Varying a nanobody against a stress-response A/B barrel protein

The target was a stress-response A/B barrel domain-containing protein from Microbacteriaceae, or possibly one domain of it. The site on it combined a helical surface with a neighbouring loop and strands.

Target sequence: MLIHVVSWKIADAAGPEGQQKIASIVAGLESLVGAVPSIRSLRVGPSVVTGPNHWDLGLVVEFNDEVGLEAYQVHPEHQKVGAQIRLLVSGQAVVDFLV

Starting nanobody sequence: EVQLVESGGGLVQPGRSLTLSCAASGFTLSPFEMTWYRQAPGKQRELVAFIGSRTIIYADSVKGRFTISRDNAKNSIYLQMNSLRPEDTALYYCAAFKYIGGSGGGFKNYWGQGTQVTVSS

Co-folded model of the target and the binder:
């Protein structure tokens, strides 16, 4: 099983524009469930803690294996959401690991 | 140095065509997902067209009128814009994105400076 973890920084995340960006990203990512068959589970949400080491938005996606991750990465619905996310974020970090 | 440089913008009449170019220097663009974005005065930047390894995506507002293409031999992407309308007036940017993966957060993301397109009689 493969766990795909992403964290984002969002400028002015606490303000009204930052909150709108977060809501848009969450809605886009949640729409991938059912649209992208390789997704076993998907959870996304804003950080509930603010601090210098806390980023603003987190995603955890579960796949069967690296084949499932690749299918997700090249899926047209994921690519559309990814291109929109890149307009809205100021930073991104990714870790992929096996369990 | 690493750069994306847009060109081909200008002033055109409604209904005419333009071709925008985005040339990469300092890196090879072929493994990157490439996107055209645009920003009209006083508006948020929006997606226009995307080209990945197997996928092309257009914004609904330009579908059927605009065509994105890639020429790896020239290390460039293009946006053919047909049937231009006044609402297509914007600063057009290209961007290159690639996941690298791994510990420490791996991606590359490059932006150009933009080229102005103005559609006016």
């Amino acid at each position: 099983m493969l766990i795909h973890v992403v964290s984002w920084k969002i400028a002015d995340a606490a303000g009204p524009e930052g909150q709108q960006k977060i809501a848009s990203i969450v809605a886009g990512l949640e729409s991938l469930v059912g649209a992208v068959p390789s997704i076993r589970s998907l959870r996304v949400g804003p950080s509930v803690v603010t601090g210098p080491n806390h980023w603003d938005l987190g995603l955890v996606v579960e796949f069967n294996d690296e084949v499932g991750l690749e299918a997700y990465q090249v899926h047209p619905e994921h690519q559309k959401v990814g291109a929109q996310i890149r307009l809205l974020v100021s930073g991104q970090a990714v870790v992929d690991f096996l369990v | 140095e690493v750069q994306l440089v847009e060109s081909g913008g200008g002033l055109v009449q409604p209904g005419r065509s333009l071709t925008l170019s985005c040339a990469a220097s300092g890196f090879t663009l072929s493994p990157f997902e490439m996107t055209w974005y645009r920003q009209a005065p006083g508006k948020q930047r929006e997606l226009v067209a995307f080209i990945g390894s197997r996928t092309i995506i257009y914004a609904d507002s330009v579908k059927g009128r605009f065509t994105i293409s890639r020429d790896n031999a020239k290390n460039s992407i293009y946006l053919q814009m047909n049937s231009l309308r006044p609402e297509d007036t914007a600063l057009y940017y290209c961007a290159a994105f690639k996941y690298i993966g791994g510990s420490g957060g791996g991606f590359k993301n490059y932006w150009g400076q933009g080229t102005q397109v103005t559609v006016s009689s």

All structures and binding effects described here were inferred by computation, and none was measured. Residues are numbered sequentially along each chain, without an antibody numbering scheme.

In the starting model, the nanobody's framework residues Y37, R45 and W111 gathered around target L87, while Y37 also hydrogen-bonded to the backbone of target A83 and binder L47 lay against that alanine. In CDR2, F50, T55 and I57 covered target P76, Q79 and K80. Target R86 formed a salt bridge with E33 of CDR1 and rested against F97 of CDR3. Further along CDR3, Y99 reached target Q73 and V94, and F107 met target Q92. Each variant was made from, and compared with, the best design so far, called the template. All changes were in the nanobody.

The first variant combined F97->L and G105->S, and computed binding went down. In the template, F97 lay against target R86, while G105 only grazed target V94. The variant could not be placed reliably on the target, so its contacts were unknown. Losing a flat ring beside the arginine may have mattered, but the two changes were not separated, and neither was kept.

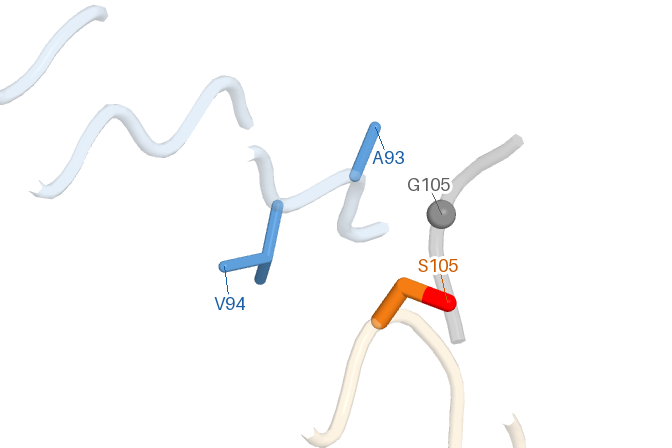
The G105->S change near target A93 and V94, with the old side chain in gray, the new one in orange and target residues in blue. In every panel, a dashed line is a polar contact in that particular model; the text goes by what most predictions agree on, which may be fewer bonds.

I57->W, in CDR2, was predicted to leave binding about the same. Isoleucine had touched target Q79 and K80, whereas tryptophan touched only K80, which binder F50 now reached too. The larger side chain seemed to redistribute the packing without improving it, and the template stayed as it was.

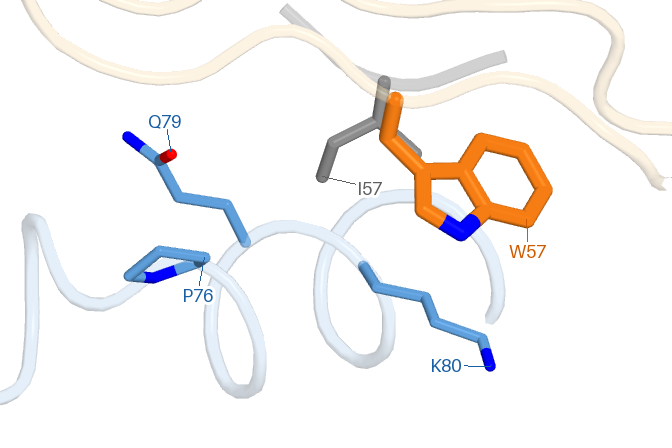
The I57->W change beside target P76, Q79 and K80.

Together, I57->V, F97->W and Y99->Q were predicted to boost binding. V57 kept contact with target K80 and exchanged Q79 for P76. W97 stayed against target R86, offering a broader ring of the kind that suits arginine's flat, positive group. Q99 gave up the tyrosine's packing with target Q73 and V94 for a hydrogen bond to target Q92. Elsewhere, target K80 gained packing from binder L47 and a salt bridge with binder D60, although the like charge of binder K63 also came close. No single change could be credited, and all three passed into the new template.

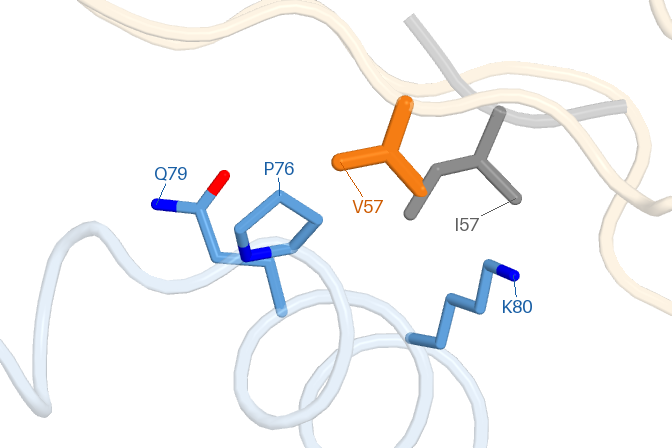
The I57->V change with target P76, Q79 and K80.

The combination of T55->V, W97->F and N109->Y was expected to reduce affinity sharply. T55 had touched target V74 and Q79 and hydrogen-bonded to the latter, W97 had covered target R86, and N109 had only brushed that arginine. Valine resembles threonine in shape but lacks its hydroxyl, and phenylalanine offers less surface than tryptophan. Either loss, or the added bulk at 109, could have contributed, but no dependable model of the complex emerged. The variant was dropped.

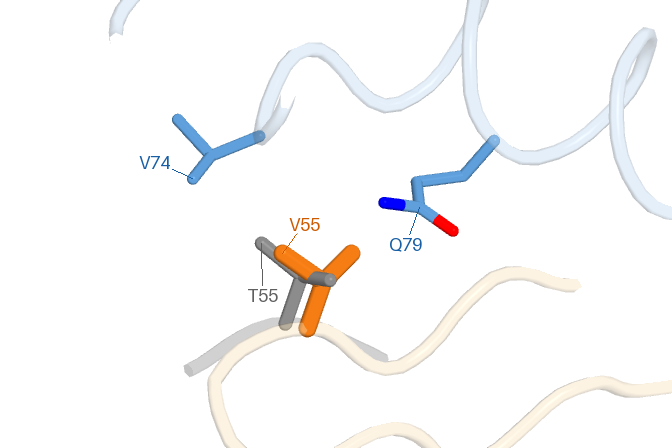
The T55->V change next to target V74 and Q79.

With T35->S, G104->R and N109->R, computed binding fell steeply, and the template was retained. The old contacts explained little: T35 had been marginally in touch with target A83 and R86, N109 with R86, and G104 had no stable partner. The new arrangement was uncertain, though an arginine at 109 might have been repelled by target R86.

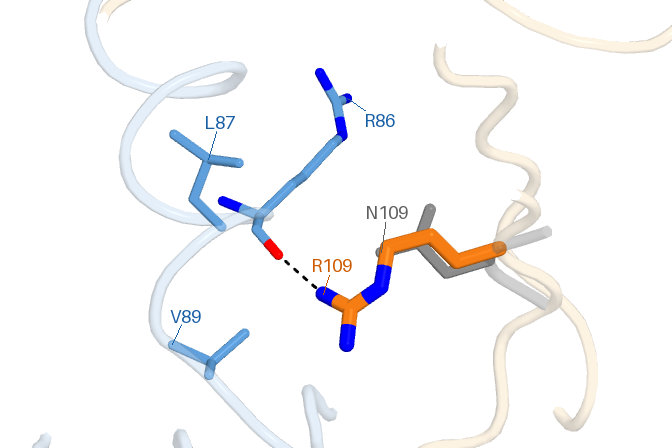
The N109->R change near target R86, L87 and V89.

Pairing Y58->W with F107->H was predicted to diminish binding. Position 58 remained at the fringe of target K80. F107 had spread across target V89, S90, G91 and Q92, but the smaller, more polar histidine kept only G91. Binder W97 gained contact with target Q92, and binder K63 was no longer close to target K80, apparently without making up the difference. Reduced packing at 107 was a plausible cause, though not an isolated one. Neither change was carried forward.

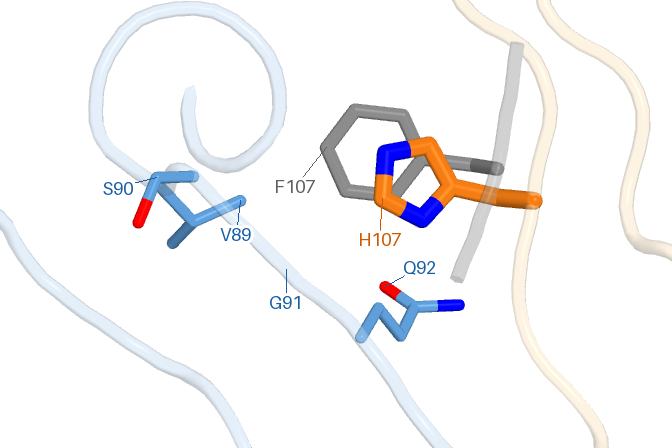
The F107->H change alongside target V89, S90, G91 and Q92.

The single change G105->N was expected to enhance affinity. Glycine, which has no side chain, had only skimmed target Q92 and A93. Asparagine hydrogen-bonded to target K9 and to the backbone of S90, and packed against S90 and G91, while its own backbone formed a hydrogen bond with that of target Q92. An amide can both donate and accept hydrogen bonds, which probably helped fasten CDR3 to these strand residues. This variant became the template.

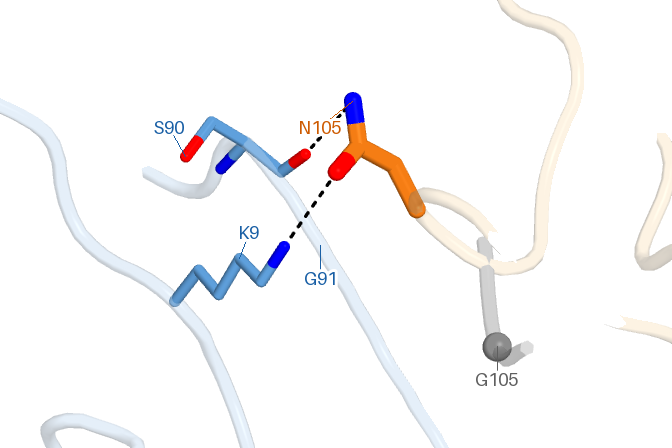
The G105->N change with target K9, S90 and G91, showing the old binder laid onto the new pose.

G106->E with F107->T was predicted to be severely damaging. G106 had lightly touched target Q92, and F107 had covered the target from V89 to Q92. No trustworthy pose was found for the variant. Glycine permits backbone shapes that other residues resist, so replacing it may have disturbed the loop beside N105, although the ring at 107 was lost at the same time. Both changes were discarded.

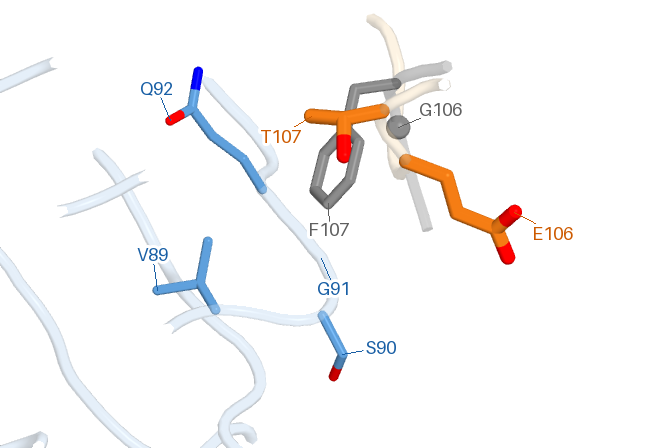
The F107->T and G106->E changes near target V89, S90, G91 and Q92.

Computed binding held roughly steady with G104->E. The glycine had been just within reach of target W55, and glutamate made only glancing contact with target K9 and W55. Despite the nearby lysine, no salt bridge formed, a reminder that opposite charges in the same neighbourhood need not pair. The template kept its glycine.

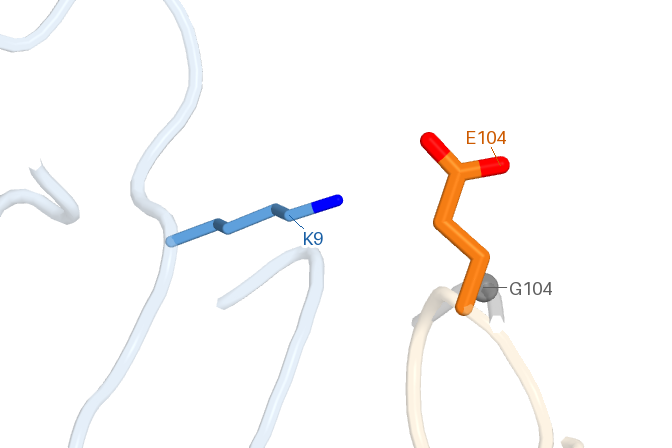
The G104->E change beside target K9.

A variant carrying F50->K, G106->L and F107->L was predicted to diminish binding greatly. It removed the rings that had met target Q79 and the V89 to Q92 stretch, along with the glycine near target Q92. Its placement was too uncertain to give new contacts. A lysine close to target K80 or a less flexible CDR3 could each have been unfavorable, and the template was unchanged.

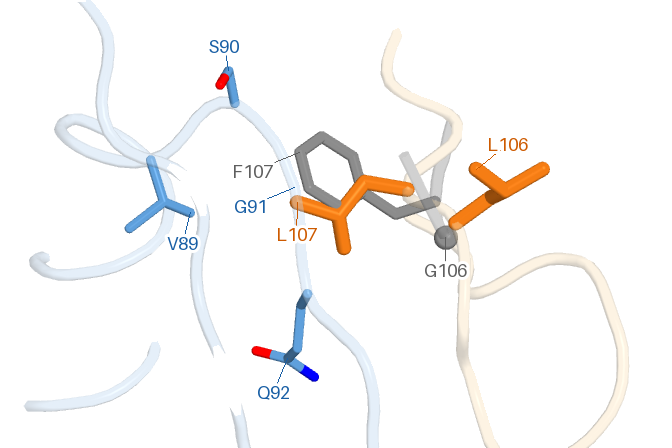
The F107->L and G106->L changes with target V89, S90, G91 and Q92.

When T55->F, G104->L and F107->N were combined, computed binding went far down. In the template, T55 rested on target V74, G104 grazed target W55, and F107 lay along target V89 to Q92. A bulky ring at binder position 55 might have crowded the helix, and a polar residue at 107 might have packed poorly, but without a reliable structure these remained guesses. The variant was set aside.

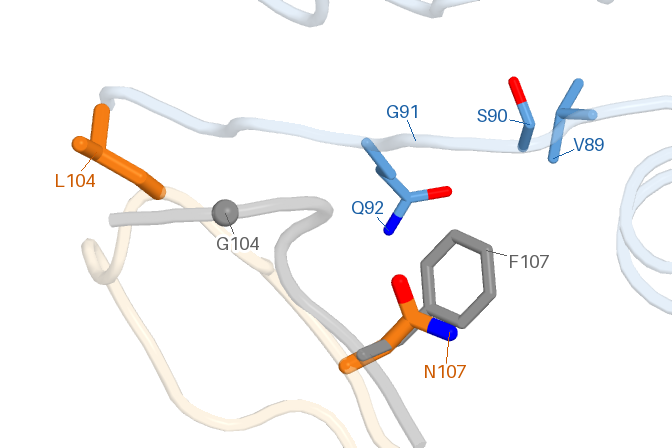
The F107->N and G104->L changes near target V89, S90, G91 and Q92, with the variant laid onto the earlier design's pose.

L29->I, Q99->E and G104->P were together predicted to be tolerated, with no clear gain. Position 29 had no consistent target contact before or after. E99 preserved the hydrogen bond to target Q92, and the backbone of P104 formed one with target K9. An additional hydrogen bond thus did not ensure a better design, and these changes were not adopted.

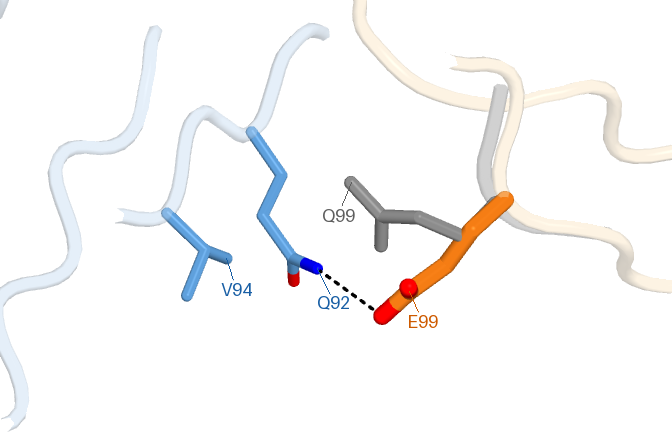
The Q99->E change next to target Q92 and V94.

The set F50->E, Y58->D and W97->E was expected to reduce affinity by a large margin. F50 had packed against target Q79 and W97 against target R86, with Y58 at the edge of target K80. Acids might seem suited to a helix bearing lysine and arginine, yet the variant had no convincing bound arrangement. Charge attraction probably could not repay the lost aromatic surface and the cost of taking carboxylates out of water. The template stood.

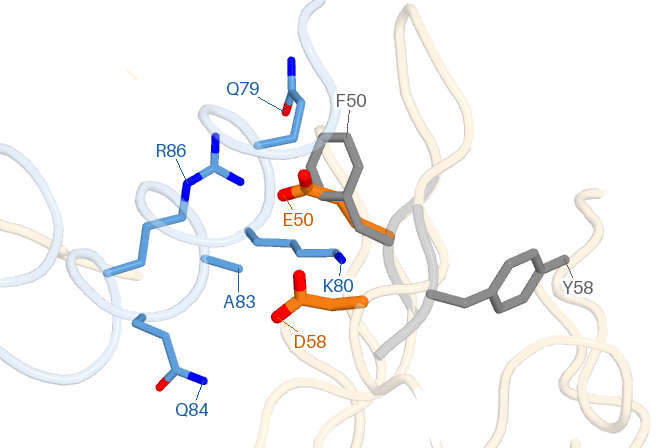
The F50->E and Y58->D changes near target Q79, K80, A83, Q84 and R86, with the variant laid onto the earlier design's pose.

Q99->E joined with N109->Q was predicted to be advantageous. Where N109 had scarcely reached target R86, glutamine, longer by one methylene group, hydrogen-bonded to its backbone. E99 kept only slight contact with target Q92 in place of the earlier hydrogen bond. These contacts suggested that the extra reach at 109 helped, although neither change was tested alone. Both entered the template.

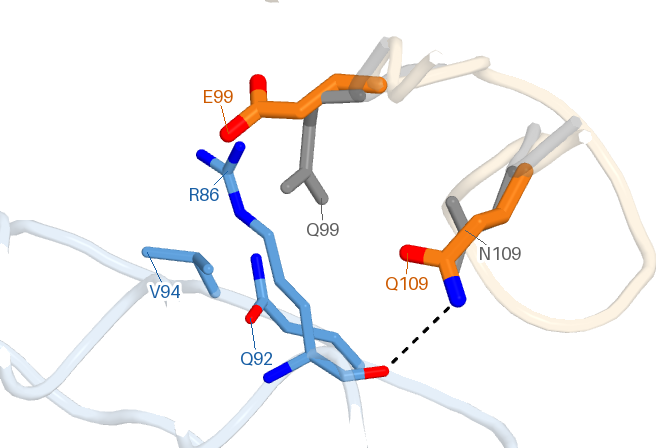
The Q99->E and N109->Q changes with target R86, Q92 and V94.

On its own, F107->V was expected to have little effect on affinity. Valine only brushed target S90, G91 and Q92, where phenylalanine had packed from V89 to Q92, while binder E99 gained a hydrogen bond to target Q92, perhaps in compensation. The ring was therefore dispensable in this template, which cautioned against blaming the earlier losses on position 107 alone. The template kept F107.

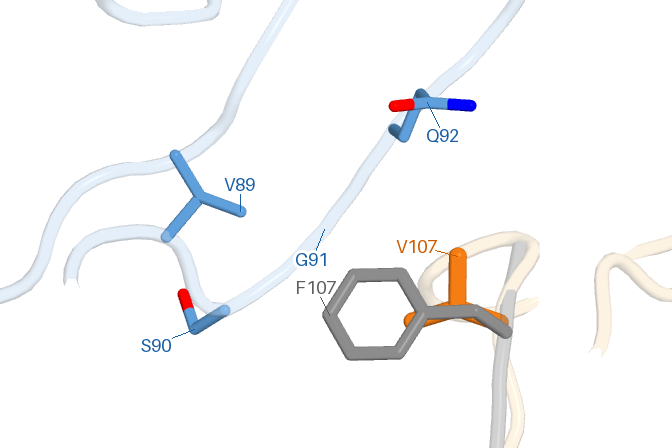
The F107->V change beside target V89, S90, G91 and Q92.

With R54->K and V57->I, computed binding went down. R54 had formed a salt bridge with target E70, which lysine hardly reached, whereas I57 touched target P76, Q79 and K80 just as valine had. The lost bridge was the likelier cause, since lysine shares arginine's charge but not its length or forked end, though an effect at 57 was not excluded. Neither change was kept.

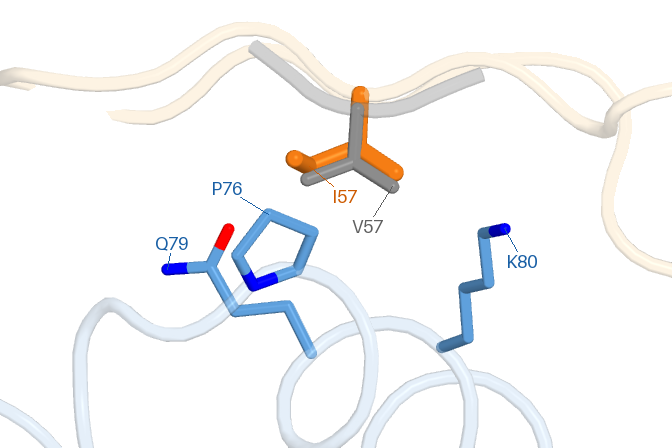
The V57->I change against target P76, Q79 and K80.

The best design overall carried I57->V, F97->W, Y99->E, G105->N and N109->Q. Its computed binding was far better than that of the starting nanobody, and its interface was predicted with moderate confidence.

Final nanobody sequence: EVQLVESGGGLVQPGRSLTLSCAASGFTLSPFEMTWYRQAPGKQRELVAFIGSRTIVYADSVKGRFTISRDNAKNSIYLQMNSLRPEDTALYYCAAWKEIGGSGNGFKQYWGQGTQVTVSS

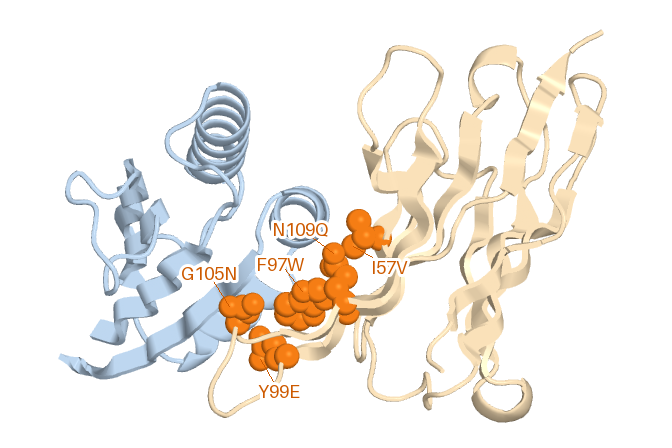
The whole final complex, with the target in pale blue, the binder in pale orange and the side chains that differ from the start as orange spheres.

Taken together, the predictions favored a binder that covered the target's helical surface and hydrogen-bonded to the adjoining strands. Binder Y37, R45, L47 and W111, which were never varied, supplied packing around target A83 and L87. Target R86 was met by an acid at 33, a broad aromatic ring at 97 and a glutamine at 109 that reached its backbone. In CDR2, the favored design had aromatic F50 and compact T55 and V57, flanked by salt bridges from binder R54 to target E70 and from framework D60 to target K80. The clearest single preference was asparagine at 105, bonded to target K9, S90 and Q92.

There was some latitude: position 104 accepted glutamate or proline, 99 glutamine or glutamate, and 107 valine in place of phenylalanine. The predictions disfavored variants that removed the aromatic rings at 50 or 97, replaced G106, shortened R54, made position 55 hydrophobic, or put tyrosine or arginine at 109, although each of these warnings came from changes made in combination.